Designing a minibinder against UPF0102 protein SAMN00808754_1232

The target was UPF0102 protein SAMN00808754_1232: MNCGRRQKGWQGEEVAATFLKEQGYHLRERNFRCPLGEIDIVAEEGGEIVFIEVRTRSSSAFGLPQESIDFRKQNRLRRLASFYLKQRKLHGQPCRFDVVAVLLNGQGRVARIELIRGAF

The starting design was a helical minibinder of 64 residues: GERERRRVLREARRLARRMRRGEPVDASEAYATAPELGRHGDKREARALLRVVFRYQRRQRAAQ

Here is the predicted structure of the unmutated complex.
């Protein structure tokens, strides 16, 4: 049963996409999928191809440092990025990885959005 | 229906006016209202409200 795994909430993903456009990103693709996995958003900004992970955080982490993406996920994203660049004939293009953190309040509603450029 | 759609549009406009004027607004209200607009087909208005709340929160962080 994998239906719930893909559900990051339309609200969070749409908000992230709109936020990135407001920050000057040009969105190339959303929900890119291949046998290696999926990439939430692929965009262009500052002359780079940007691979973006959208993460949701609850207010229960109040006052704590923002949790980073673990090394296994980072390595998988790097492999996905290489696959994407090859498949789209973008070899040699500079690229980076960003994170959009969607912060929820105590009621589970979106309260804030953060962008972490060059997160790994 | 149409009655609910008009109410959501009025709320979005009220929130946007307050935020543009720098009046206190609970940002979660704006983040909740934008998808309601989208469900009624008012996608341009939903994106516009999101842009207003993004700018509002940026201004508040800069003012601290």
């Amino acid at each position: 049963m994998n239906c719930g795994r893909r559900q990051k909430g339309w609200q969070g993903e749409e908000v992230a996409a709109t936020f990135l456009k407001e920050q000057g990103y040009h969105l190339r693709e959303r929900n890119f999928r291949c046998p290696l996995g999926e990439i939430d958003i692929v965009a262009e900004e500052g002359g780079e191809i940007v691979f973006i992970e959208v993460r949701t955080r609850s207010s229960s982490a109040f006052g704590l440092p923002q949790e980073s993406i673990d090394f296994r996920k980072q390595n998988r994203l790097r492999r996905l990025a290489s696959f994407y660049l090859k498949q789209r004939k973008l070899h040699g293009q500079p690229c980076r990885f960003d994170v959009v953190a969607v912060l929820l309040n105590g009621q589970g509603r979106v309260a804030r959005i953060e962008l972490i450029r060059g997160a790994f | 229906g149409e009655r609910e759609r008009r109410r959501v549009l009025r709320e979005a406009r009220r929130l946007a006016r307050r935020m543009r004027r720098g009046e206190p607004v609970d940002a979660s209200e704006a983040y909740a209202t934008a998808p309601e607009l989208g469900r009624h087909g008012d996608k341009r208005e939903a994106r516009a409200l999101l842009r207003v709340v993004f700018r509002y929160q940026r201004r508040q962080r800069a003012a601290q």

The site on the target had two sides. One was a helix carrying E14, V15, T18, F19 and E22, preceded by W10 and Q11. The other was a strand carrying A111, R112 and I113, preceded by loop residues N105, R109 and V110.

From the binder's second helix, Y31 reached across to target V15 and V110 through I113, while P35 met target Q11. From its third helix, R47, L50 and R51 lay along the target helix, F54 bridged helix and strand, and Q57 hydrogen-bonded to the strand's backbone.

All structures and binding effects here were computed, and only experiments could confirm them. Each step was compared with the baseline, the best design up to that point.

Step 1. P to Q at position 35, together with F to K at position 54, was predicted to make binding far worse. P35 had rested on target Q11, and F54 on target F19, E22 and I113. The variant could not be placed reliably. A charged lysine plausibly suited that largely nonpolar patch poorly, but the two replacements could not be judged separately.

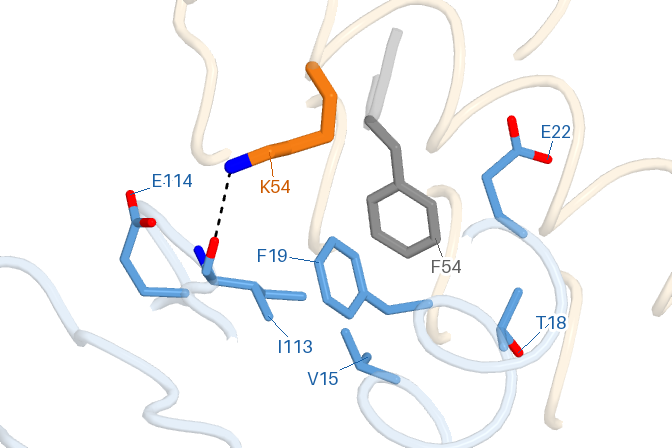
F to K at position 54, with the old side chain in gray, the new one in orange, and target residues including F19, E22 and I113 in blue. In every panel, a dashed line is a polar contact in that particular model; only those that persist from model to model count as bonds in the text.

Step 2. With Y to Q at position 31 and L to F at position 50, predicted affinity was much lower. Y31 had spanned both sides of the site, and L50 had sat against target V15 and T18. No convincing binding arrangement emerged, so either the lost ring or the added one could have contributed.

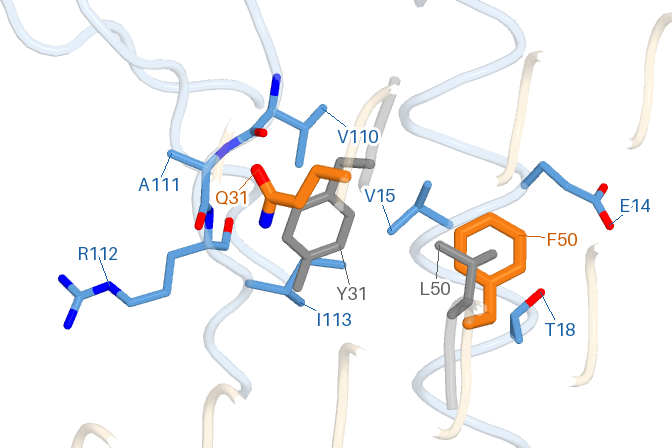
Y to Q at position 31 and L to F at position 50, laid onto the earlier pose beside target V15, T18 and V110 through I113.

Step 3. E to R at position 29 was expected to hurt. Neither side chain, on the binder's second helix, kept up any contact with the target. The replacement reversed a charge, but the contacts did not explain the result.

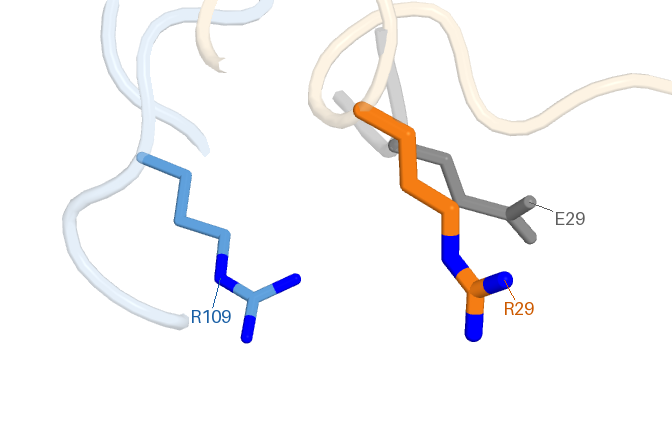
E to R at position 29, with target R109.

Step 4. A variant with P to N at position 35 and F to V at position 54 was predicted to bind worse. N35 still met target Q11, whereas V54 kept target F19 and lost E22 and I113. Valine's shorter reach was a likely cause, though it was not tested alone.

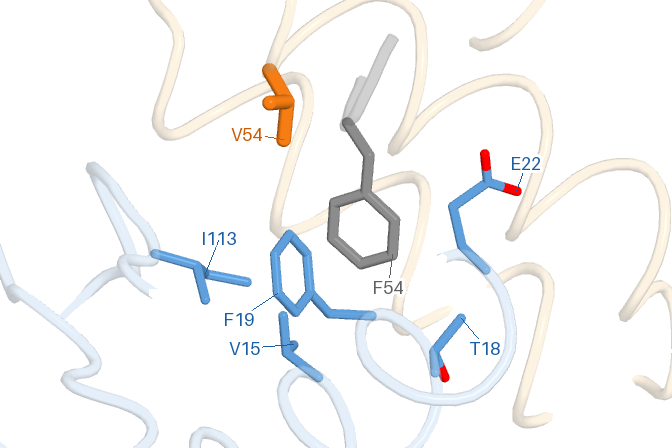
F to V at position 54, near target F19, E22 and I113.

Step 5. A to G at position 27 lowered predicted affinity. The alanine had only grazed target A111, and the glycine grazed target V110 and A111, so the contacts said little. Glycine's flexibility may have loosened the binder's second helix.

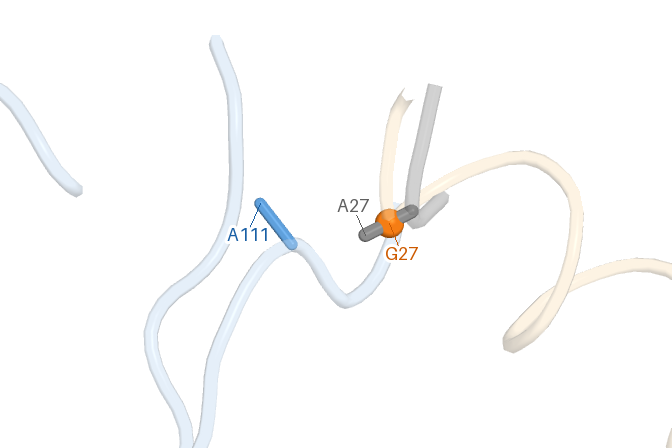
A to G at position 27, beside target A111.

Step 6. Y to K at position 31 was expected to hurt badly. The tyrosine had covered target V15 and V110 through I113, and with lysine there was no dependable pose. This single replacement suggested that a flexible, charged chain could not stand in for a broad aromatic ring here.

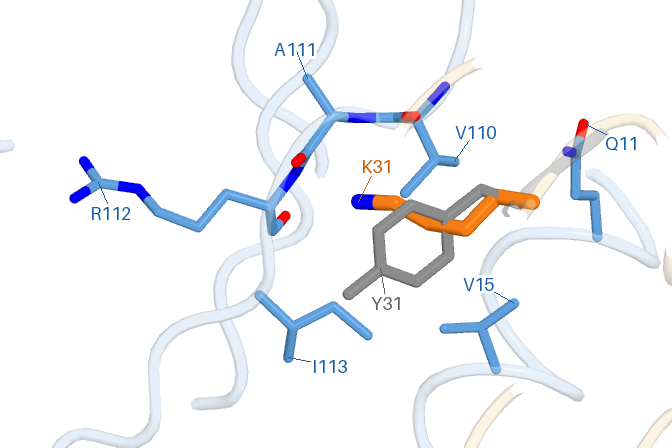
Y to K at position 31, laid onto the earlier pose among target V15 and V110 through I113.

Step 7. P to A at position 35 raised predicted affinity. Both residues lay against target Q11, so no new contact explained the gain. Proline lacks the backbone NH used in helical hydrogen bonds, and alanine may have suited the second helix better. This design replaced the start as the baseline.

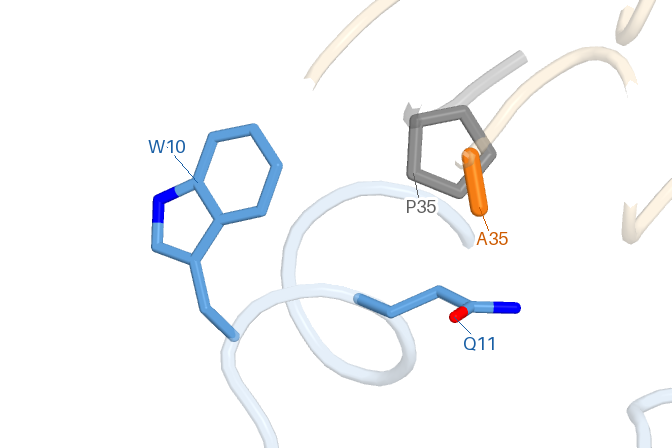
P to A at position 35, with target W10 and Q11.

Step 8. After Q to L at position 57, the design was predicted to bind far worse. Glutamine had hydrogen-bonded to the backbone of target A111 and leaned on target R112, and leucine held neither. Among other rearrangements, binder R58 gained a salt bridge to target E22, which did not make up the difference. The likely problem was that leucine's side chain had no polar group to offer the strand.

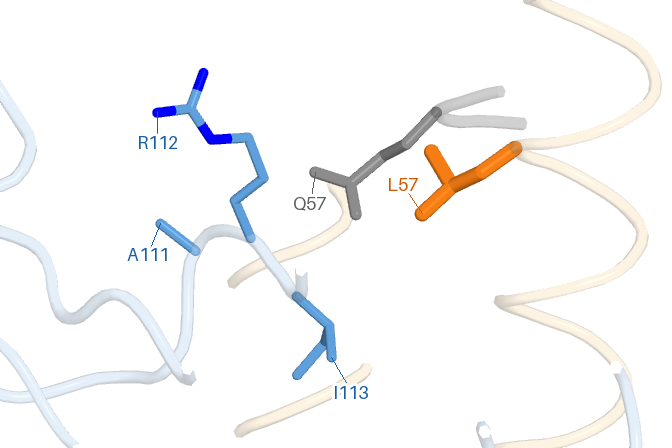
Q to L at position 57, alongside target A111, R112 and I113.

Step 9. Combining Y to M at position 31 with A to I at position 35 gave much lower predicted affinity. Y31 had contacted target V15 and V110 through R112, and A35 target Q11, but the variant found no reliable placement. Methionine may have been a poor substitute for the flat ring, although the branched isoleucine could also have interfered.

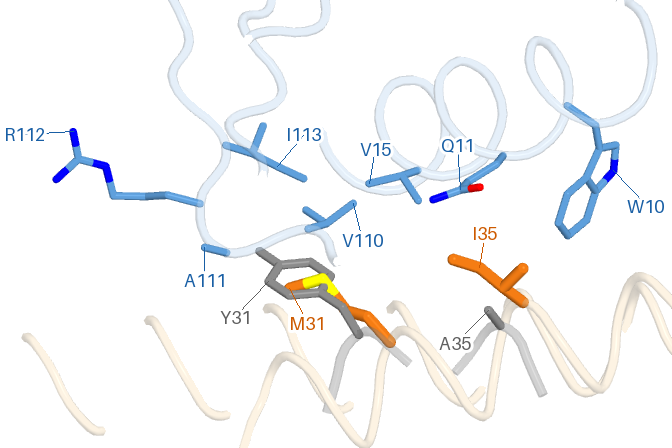
Y to M at position 31 and A to I at position 35, with target W10, Q11, V15 and V110 through I113.

Step 10. F to H at position 54 was expected to hurt a great deal. In the baseline, phenylalanine touched target V15, T18, F19, E22 and I113, of which histidine kept only F19. An aromatic ring alone was apparently not enough, and the smaller, more polar one covered this patch poorly.

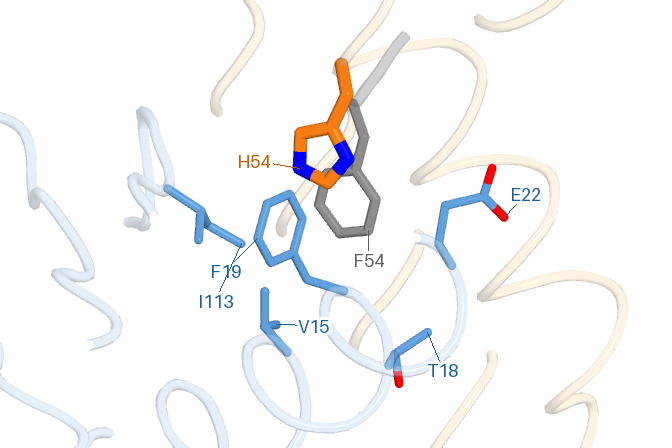
F to H at position 54, among target V15, T18, F19, E22 and I113.

Step 11. With S to Y at position 28 and F to I at position 54, predicted affinity fell sharply. S28 had met target A111, and Y28 extended to target R112 and I113 as well. I54, however, touched only target K21 and E22. The binder shifted, its E29 formed a salt bridge with target R109, and its Y31 traded target V110 and A111 for T18 and I113. The new contacts seemed a poor exchange for the original fit.

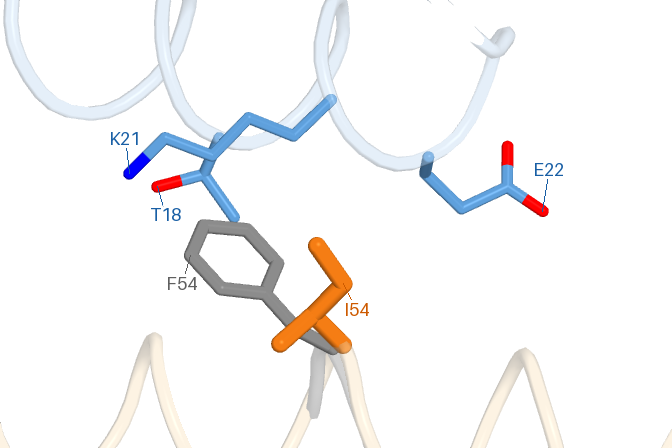
F to I at position 54, with the old binder laid onto the new pose near target T18, K21 and E22.

Step 12. L to F at position 50, on its own, was predicted to make binding worse. The ring kept target V15 and T18 and added W10 and E14. Meanwhile, binder R47 moved from target T18 to E14, and binder F54 lost target I113. The extra bulk may have disturbed its neighbors. This loss was milder than in step 2, suggesting that removing Y31 had added to the damage there.

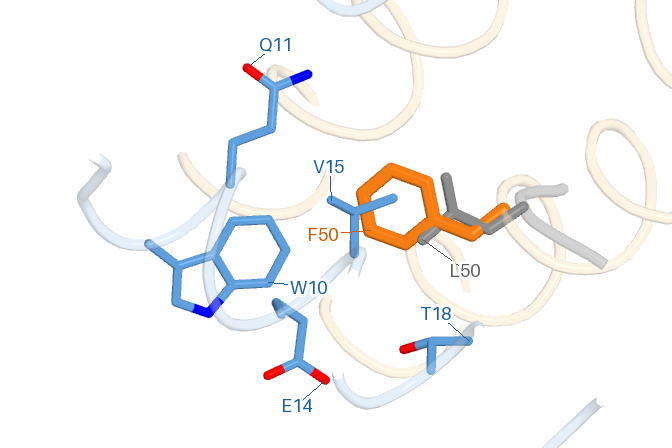
L to F at position 50, facing target W10, E14, V15 and T18.

Step 13. S to W at position 28, paired with R to Y at position 51, was expected to hurt severely. S28 had sat against target A111 and R51 against target E22, and the variant had no trustworthy pose. Crowding by tryptophan and loss of a positive charge near the glutamate were both possible causes.

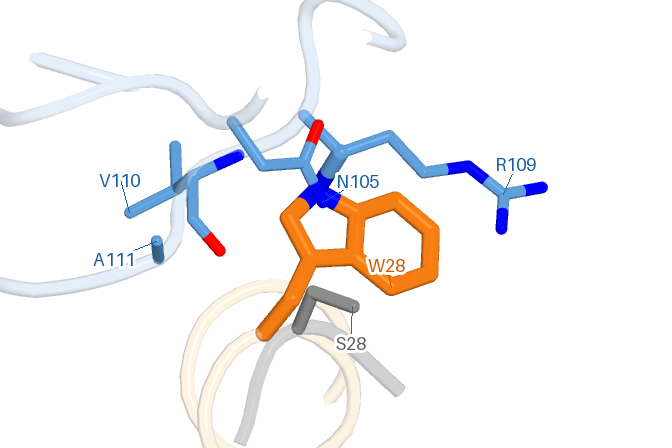
S to W at position 28, near target N105, R109, V110 and A111.

Step 14. A to L at position 32 with F to L at position 54 left predicted affinity about the same. A32 had only brushed target R109, whereas L32 settled against target W10 and Q11. L54 retained only target F19. The binder shifted, bringing its A35 against target W10 and E14 and taking its L50 off target V15. Gains around target W10 may have offset the lost ring. Neither replacement was kept.

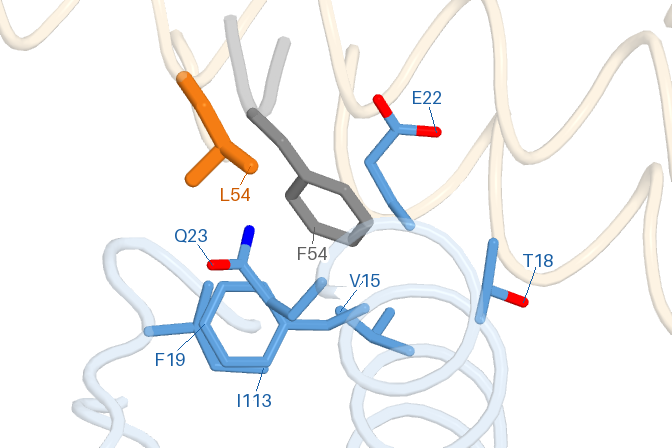
F to L at position 54, with target V15, T18, F19, E22 and I113.

Step 15. S to A at position 28 and R to D at position 39 were together expected to help. Serine's contact with target A111 gave way to light touches on target N105 and R109 through A111. R39 had made no lasting contact, while D39 skimmed target Q7 and W10. Binder R61 also no longer sat near target R112, perhaps easing repulsion, but the contacts singled out neither replacement. Both joined A35 in the baseline.

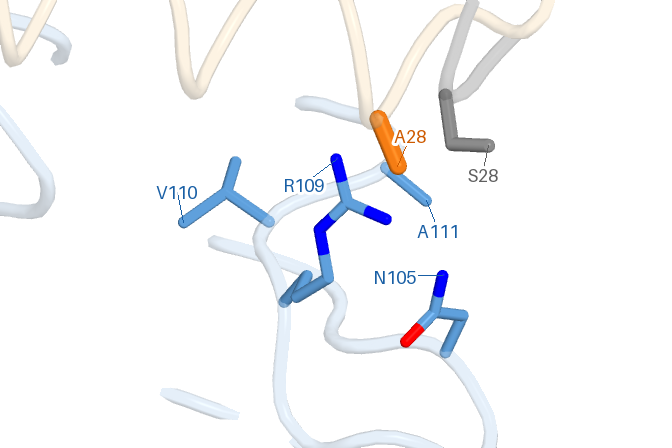
S to A at position 28, beside target N105, R109, V110 and A111.

Step 16. With K to G at position 43 and A to L at position 62, both in the third helix, the design was predicted to bind better. K43 had lain against target W10, which glycine scarcely reached, and position 62 made no lasting target contact before or after. Removing the lysine may have let the tryptophan settle closer to the binder, though neither replacement was tested alone. Both were kept.

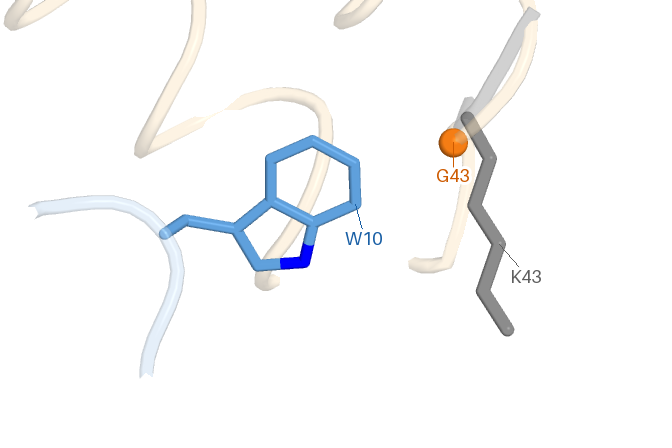
K to G at position 43, next to target W10.

That variant was the best design overall: GERERRRVLREARRLARRMRRGEPVDAAEAYATAAELGDHGDGREARALLRVVFRYQRRQRLAQ

It carried S to A at position 28, P to A at position 35, R to D at position 39, K to G at position 43 and A to L at position 62, and it was predicted to bind far better than the start. In its confidently modelled interface, target W10 lay among binder A35, A46, R47 and L50 and hydrogen-bonded to the backbone of binder G38. Binder R55 formed a salt bridge with target E22. Binder R61 was again near target R112, so any relief of that repulsion had not lasted.

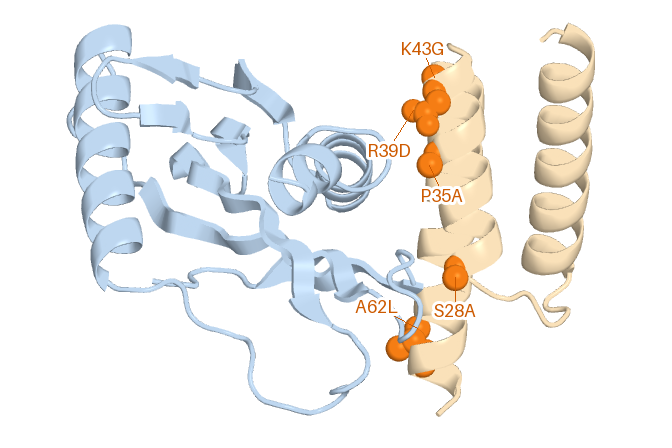
The whole final complex, with the target in pale blue, the binder in pale orange and the side chains that differ from the start as orange spheres.

So what did this target want from a binder? The predictions favored tyrosine at binder position 31 and phenylalanine at 54, broad rings that bridged the target's helix and strand, with glutamine at 57 to hydrogen-bond to the backbone of target A111. They preferred leucine to phenylalanine at 50, and alanine to proline at 35. The best design also had arginines at 51 and 55 beside target E22, and small residues at 28 and 43, though those were not tested individually.

The predictions argued against lysine at 31, histidine at 54, leucine at 57, glycine at 27 and arginine at 29. Large aromatics at 28 also fared poorly, although only in paired replacements. Overall, they favored keeping the aromatic and hydrogen-bonding anchors while leaving room around target W10.